User: The target is the Peptidase A2 domain-containing protein from the Patescibacteria group.

Target sequence: MSAYKYQYSLLPGLEKTGIYAPMLPVTFINNKFEFSTFALVDSGAVRGLISTVIADELELKWQNIPKSVGFTTSGQFIYHKIPKLTVRVEDYEFVISINVAEGINPFKCILGRNDIFQKAKITFEGYKKEFQIEFRNLN

Starting minibinder: SELEEMLEGASELTQELVRAFVELRQALRDNRDRARANPEVEVRVGGTPFNPEEIKKALRDLRMYIRAGISFNPSIGHLEPILQ

All structures and binding effects here are computed predictions, not laboratory measurements.

What happens to binding when the binder carries A58W?

Advisor: Binding is predicted to deteriorate sharply. A58, in helix 3, only grazes the target's L14, and with tryptophan there the binder has no reliable placement. The large ring probably lacks room.

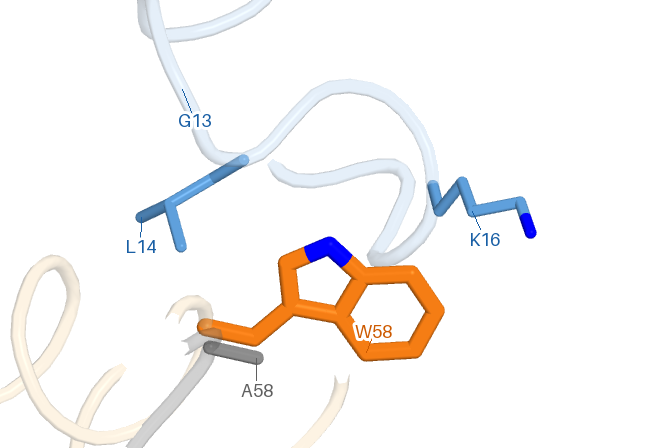
A58W laid onto the earlier pose, with the old side chain gray, the new one orange, and target G13, L14 and K16 blue. Dashes in these pictures mark polar contacts in a single prediction; the text goes by what most predictions agree on, which may be fewer bonds.

User: Does D61V+F72A undermine what the starting design does well?

Advisor: No, it is predicted to build on it, and both helix 3 mutations carry forward. V61 keeps the aspartate's contact with target L14 and adds G13. A72 stays against target A45 and I110, gives up L49 and gains a backbone hydrogen bond with V46, while binder E80 leaves target T73. Valine may suit its nonpolar neighbors, and alanine may let the backbones approach, but neither can be credited alone.

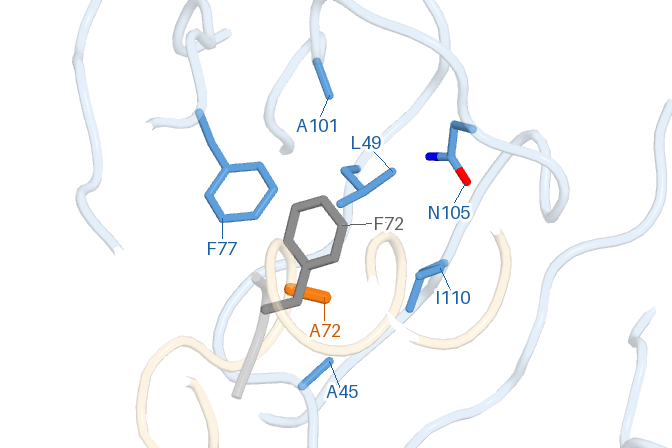
F72A with target A45, L49 and I110.

User: Assess whether E16Q+V61D damages binding.

Advisor: It does; predicted binding suffers. In helix 2, Q16 only brushes target I19, where glutamate rested, and D61 keeps target L14 but loses G13. The binder shifts, gaining contacts with target K16 and K108, while its L13, L17 and M64 lose their nonpolar partners F107, I19 and P106.

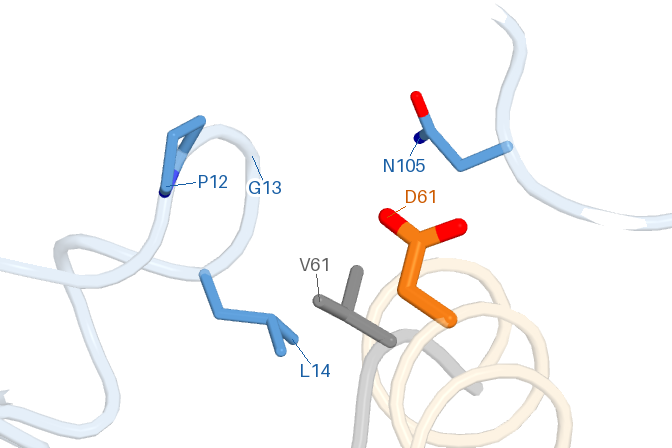
V61D with target P12, G13 and L14.

User: How would Y65W change the interaction?

Advisor: It is expected to weaken it greatly. Y65, in helix 3, nestles among target L11, L14, P106 and F107 and hydrogen bonds to the P12 backbone. Tryptophan yields no credible complex, perhaps because it is bulkier and lacks the hydroxyl.

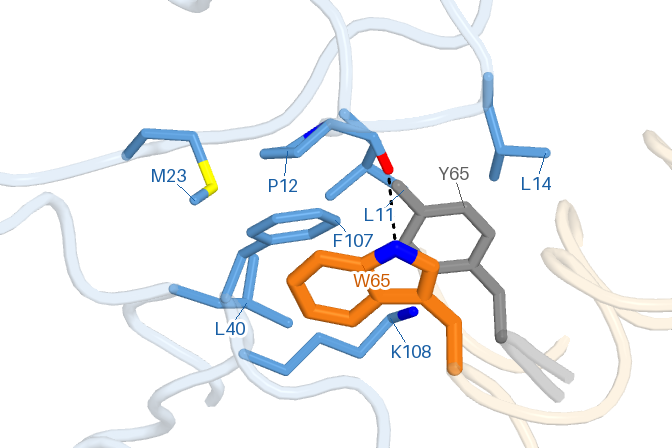
Y65W with target L11, P12, L14 and F107.

User: Would L13H hurt how this binder sticks?

Advisor: Yes, it's predicted to hurt badly. L13, in helix 2, lies against target A21, L40 and F107, and histidine leaves the binding mode uncertain. A polar ring probably suits this greasy patch poorly.

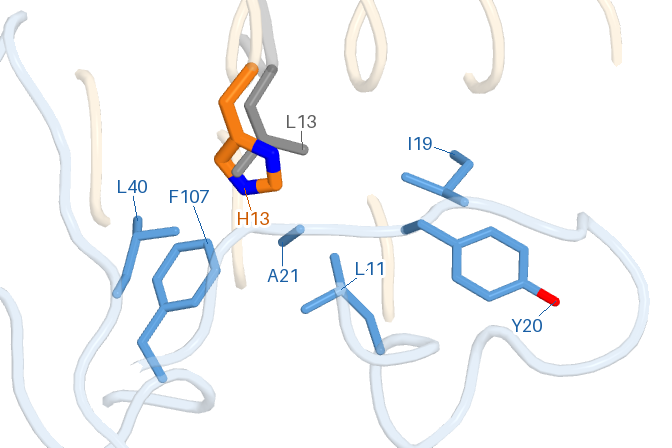
L13H laid onto the earlier pose, with target A21, L40 and F107.

User: What happens to binding with E16F+V61T?

Advisor: It probably deteriorates severely. In the best design so far, E16 meets target I19, and V61 meets G13 and L14. The new design has no dependable pose, so contacts cannot show whether the aromatic bulk or the added hydroxyl is responsible.

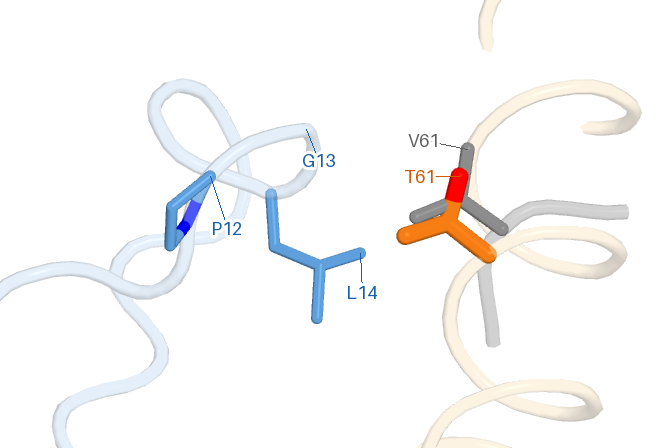
V61T with target P12, G13 and L14.

User: Does L17Y undermine the best design so far?

Advisor: Yes, heavily, according to the prediction. L17, in helix 2, makes a hydrophobic contact with target I19. With tyrosine the binder finds no settled position, suggesting that the long ring does not fit.

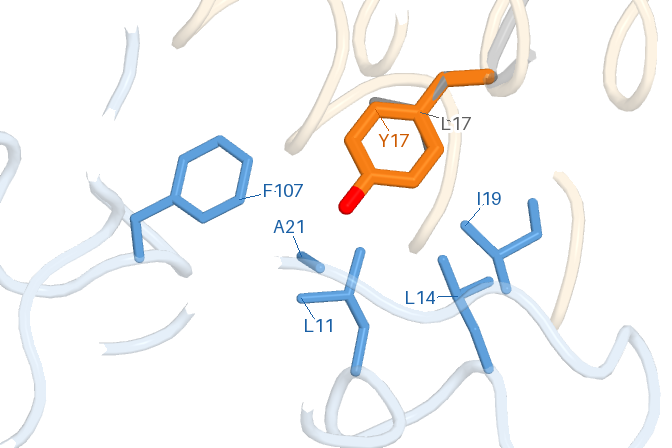
L17Y laid onto the earlier pose, with target L11, L14 and I19.

User: Assess whether Y65I damages binding.

Advisor: It does; modelled binding suffers greatly, and no convincing complex forms. Isoleucine is hydrophobic, but its side chain cannot hydrogen bond to target P12 and probably cannot span L11, L14, P106 and F107. Together with Y65W, this points to a need for tyrosine's particular shape and chemistry.

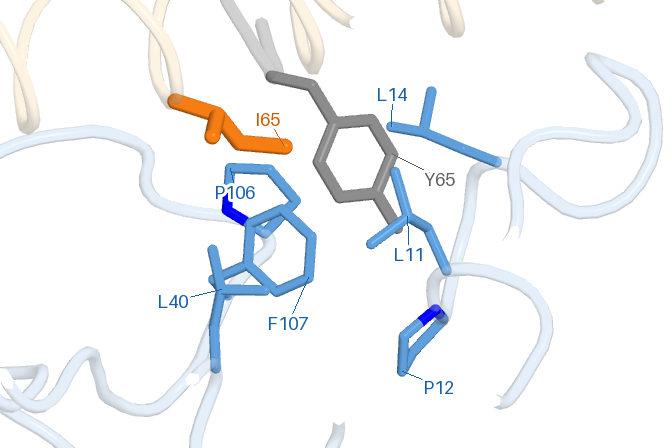
Y65I with target L11, P12, L14, P106 and F107.

User: How would L17S change the interaction?

Advisor: It would likely weaken it a great deal. The pose becomes unreliable, and serine seems too small and polar to replace leucine against target I19. Shrinking this side chain fares as poorly as enlarging it.

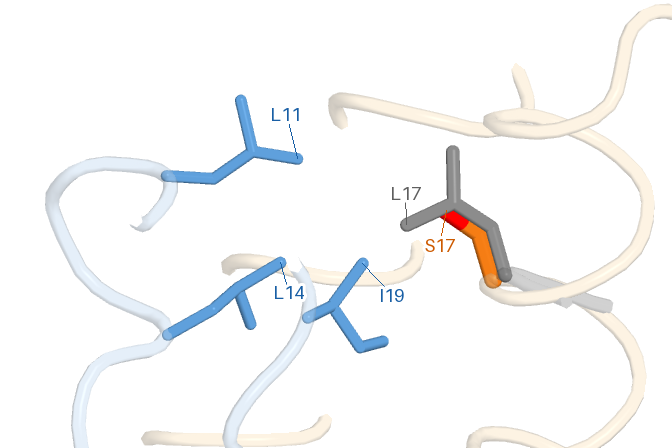
L17S laid onto the earlier pose, with target L11, L14 and I19.

User: Would E16D+H78D hurt binding?

Advisor: Yes, it's predicted to hurt severely. E16 rests on target I19, and H78, in helix 4, skims target T73. With both aspartates, the binder has no clear placement. A shorter reach at position 16 or new negative charge at 78 could be the cause.

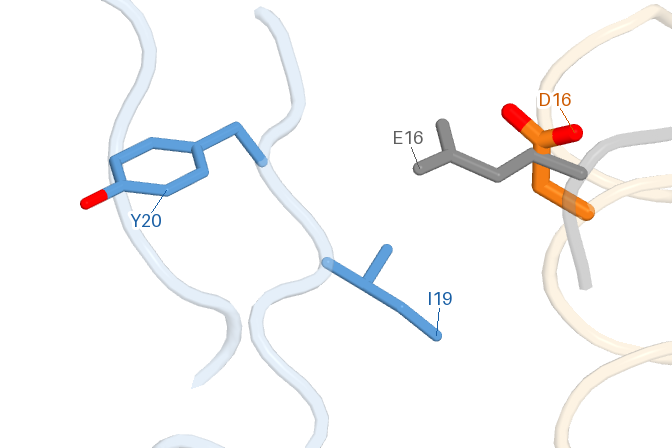
E16D with target I19 and Y20.

User: What happens when the binder carries P81Y?

Advisor: Binding probably improves greatly, making this the best design so far. Proline in helix 4 hardly reaches target T73, whereas tyrosine lies against it, plausibly thanks to its longer, broader side chain. Elsewhere, binder T48 and F50 settle against target K16, and the P49 backbone hydrogen bonds to that lysine.

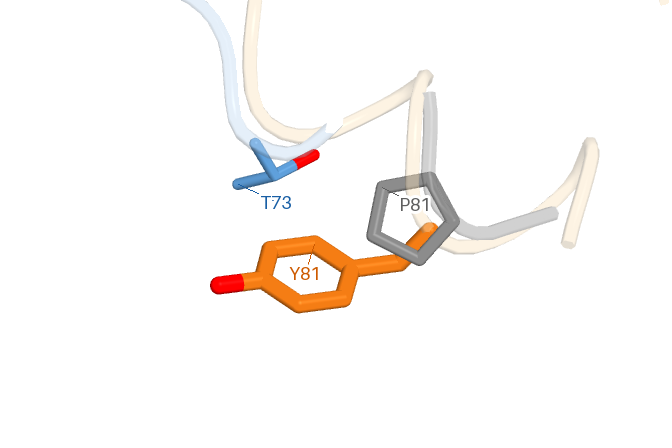
P81Y with target T73.

User: Does E54R undermine what that design does well?

Advisor: Yes, it is predicted to undermine it badly. E54, in helix 3, forms a salt bridge with target K16, and arginine puts a positive charge beside that lysine instead. Repulsion probably explains why binder T48, P49 and F50 also let go of it.

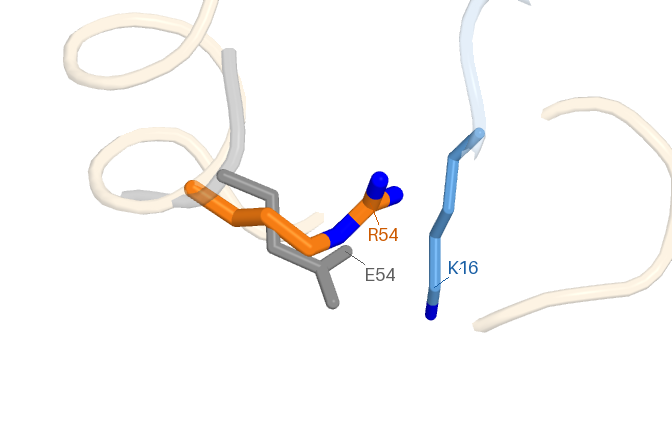
E54R with target K16.

User: Assess whether V61D alone damages binding.

Advisor: It does; computed binding suffers greatly. Aspartate keeps target L14 but loses G13, and binder L13, E16 and A68 part from target F107, I19 and P106, respectively. In this design, a nonpolar side chain seems to seat helix 3 better than a charged one.

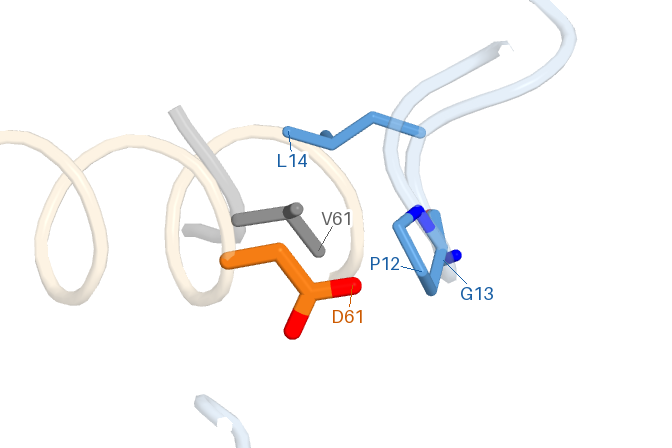
V61D with target P12, G13 and L14.

User: How would F50W change the interaction?

Advisor: It should strengthen it, and the mutation carries forward. F50, in strand 2, lies against target K16, and the larger tryptophan also covers T17, a plausible source of the gain. Binder E80 adds a hydrogen bond to target T72, although binder A68 loses target P106.

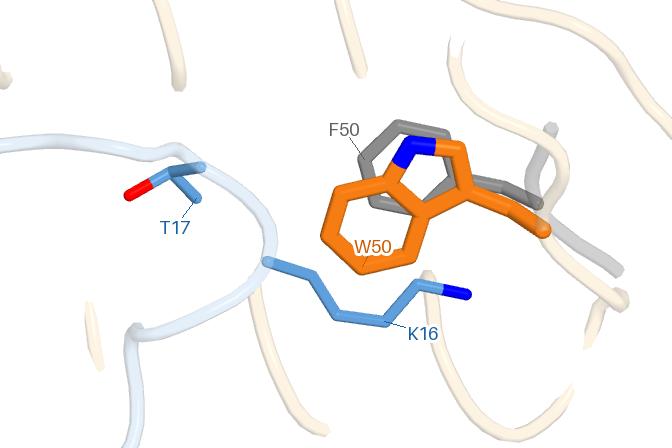
F50W with target K16 and T17.

User: Would L17I hurt how the binder sticks?

Advisor: Yes, it's predicted to hurt a lot. Isoleucine keeps target I19 and even adds L11, so the local contacts do not explain the result. Binder A72 loses target L49 and I110, hinting that branching near the backbone disturbs the fit farther away.

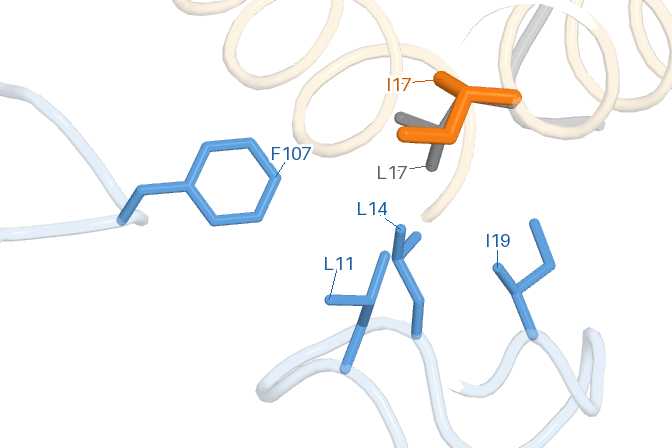
L17I with target L11, L14 and I19.

User: What happens to binding with E16Q+A72L+N73D+G77K?

Advisor: It probably deteriorates sharply. Q16 and L72 preserve the earlier contacts, and K77, in helix 4, grazes target T73 as glycine did. In the binder's loop, D73 still touches target G44 but loses the hydrogen bond to its backbone, perhaps because aspartate lacks asparagine's amide donor. Binder E80 also stops packing against target T72. No single mutation can be blamed.

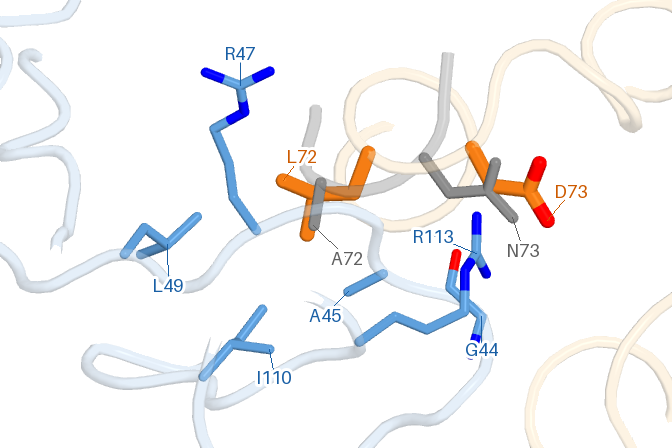
A72L+N73D with target G44, A45, L49 and I110.

User: Does L24Q+W50Y+S71V+G77L undermine the best design so far?

Advisor: Yes, the prediction is far worse, with no trustworthy pose. Beforehand, W50 covers target K16 and T17, S71 in helix 3 meets target F77, and L24 and G77 only skim target T17 and T73, respectively. A smaller ring at 50 or crowding at 71 might matter, but the effects cannot be separated.

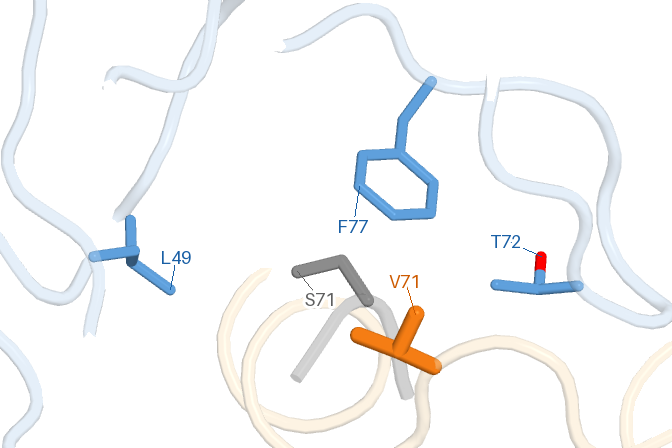
S71V with target L49, T72 and F77.

User: Assess whether P49D+I70F damages binding.

Advisor: It does; predicted binding suffers heavily. D49, in strand 2, retains the backbone hydrogen bond to target K16, while position 70, in helix 3, trades target F77 for T72. Binder M64 swaps target I104 for N105, binder L13 loses F107, and binder R67 loses its hydrogen bond to S74. Exchanging hydrophobic partners for polar ones may be costly, though either mutation could contribute.

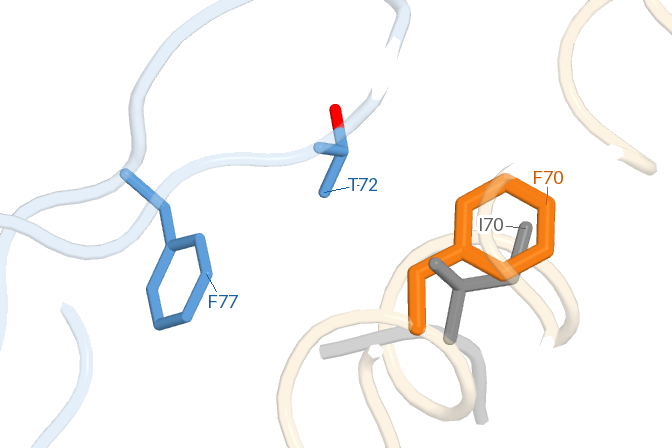
I70F with target T72 and F77.

User: How would E16Q+G46L+V61D+G69L change the interaction?

Advisor: It is expected to strengthen it, and all four mutations are kept. In helix 3, L69 presses against target F107, which glycine scarcely reached. L46, in a loop, now brushes target T17, Q16 keeps target I19, and D61 holds L14 but loses G13. Since V61D alone is predicted to harm an earlier design, the new hydrophobic packing may outweigh a cost there, but no design isolates G69L.

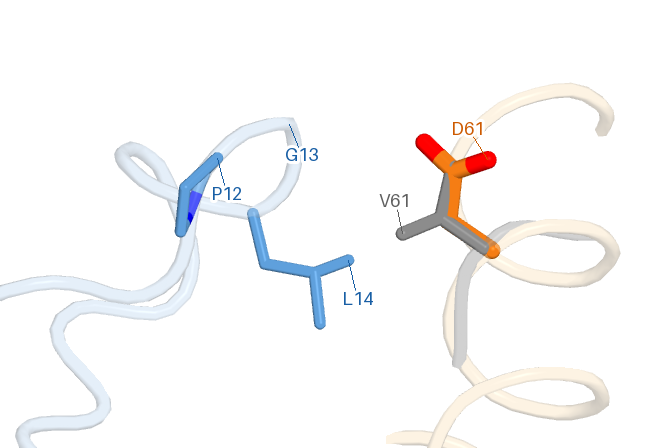
V61D with target P12, G13 and L14.

User: Which design is best overall?

Advisor: That one, with a confidently modelled interface and far better predicted binding than the start. It carries E16Q+G46L+F50W+G69L+F72A+P81Y, with position 61 back at its starting aspartate.

Final sequence: SELEEMLEGASELTQQLVRAFVELRQALRDNRDRARANPEVEVRVLGTPWNPEEIKKALRDLRMYIRALISANPSIGHLEYILQ

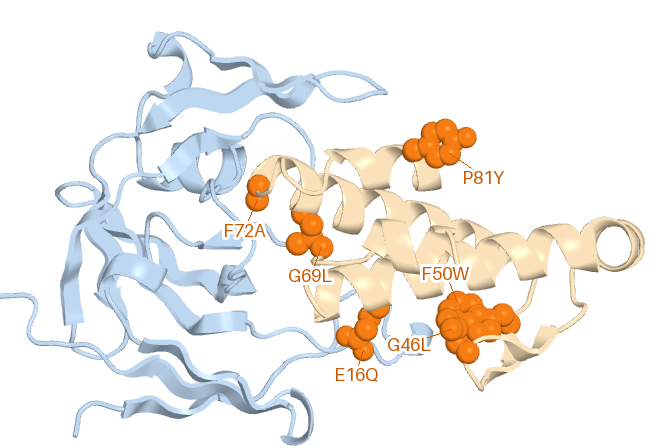
The final complex, with the target pale blue, the binder pale orange and side chains that differ from the start as orange spheres.

User: What does this target want from a binder?

Advisor: The predictions favor a closely fitted hydrophobic center. That means binder L13 against target A21, L40 and F107, binder L17 against I19, and binder Y65 among L11, L14, P106 and F107, hydrogen bonded to the P12 backbone. Near target K16, they favor a negative charge at binder position 54 and tryptophan at 50. Tyrosine is preferred over proline at 81.

On the binder, leucine at 69, alanine at 72 and asparagine at 73 also look suitable, though that evidence comes from combined mutations. Valine beats aspartate at 61 when compared directly, yet the best design tolerates aspartate.

The predictions argue against bulk at 58, positive charge at 54, histidine at 13, and even conservative replacements of L17 or Y65.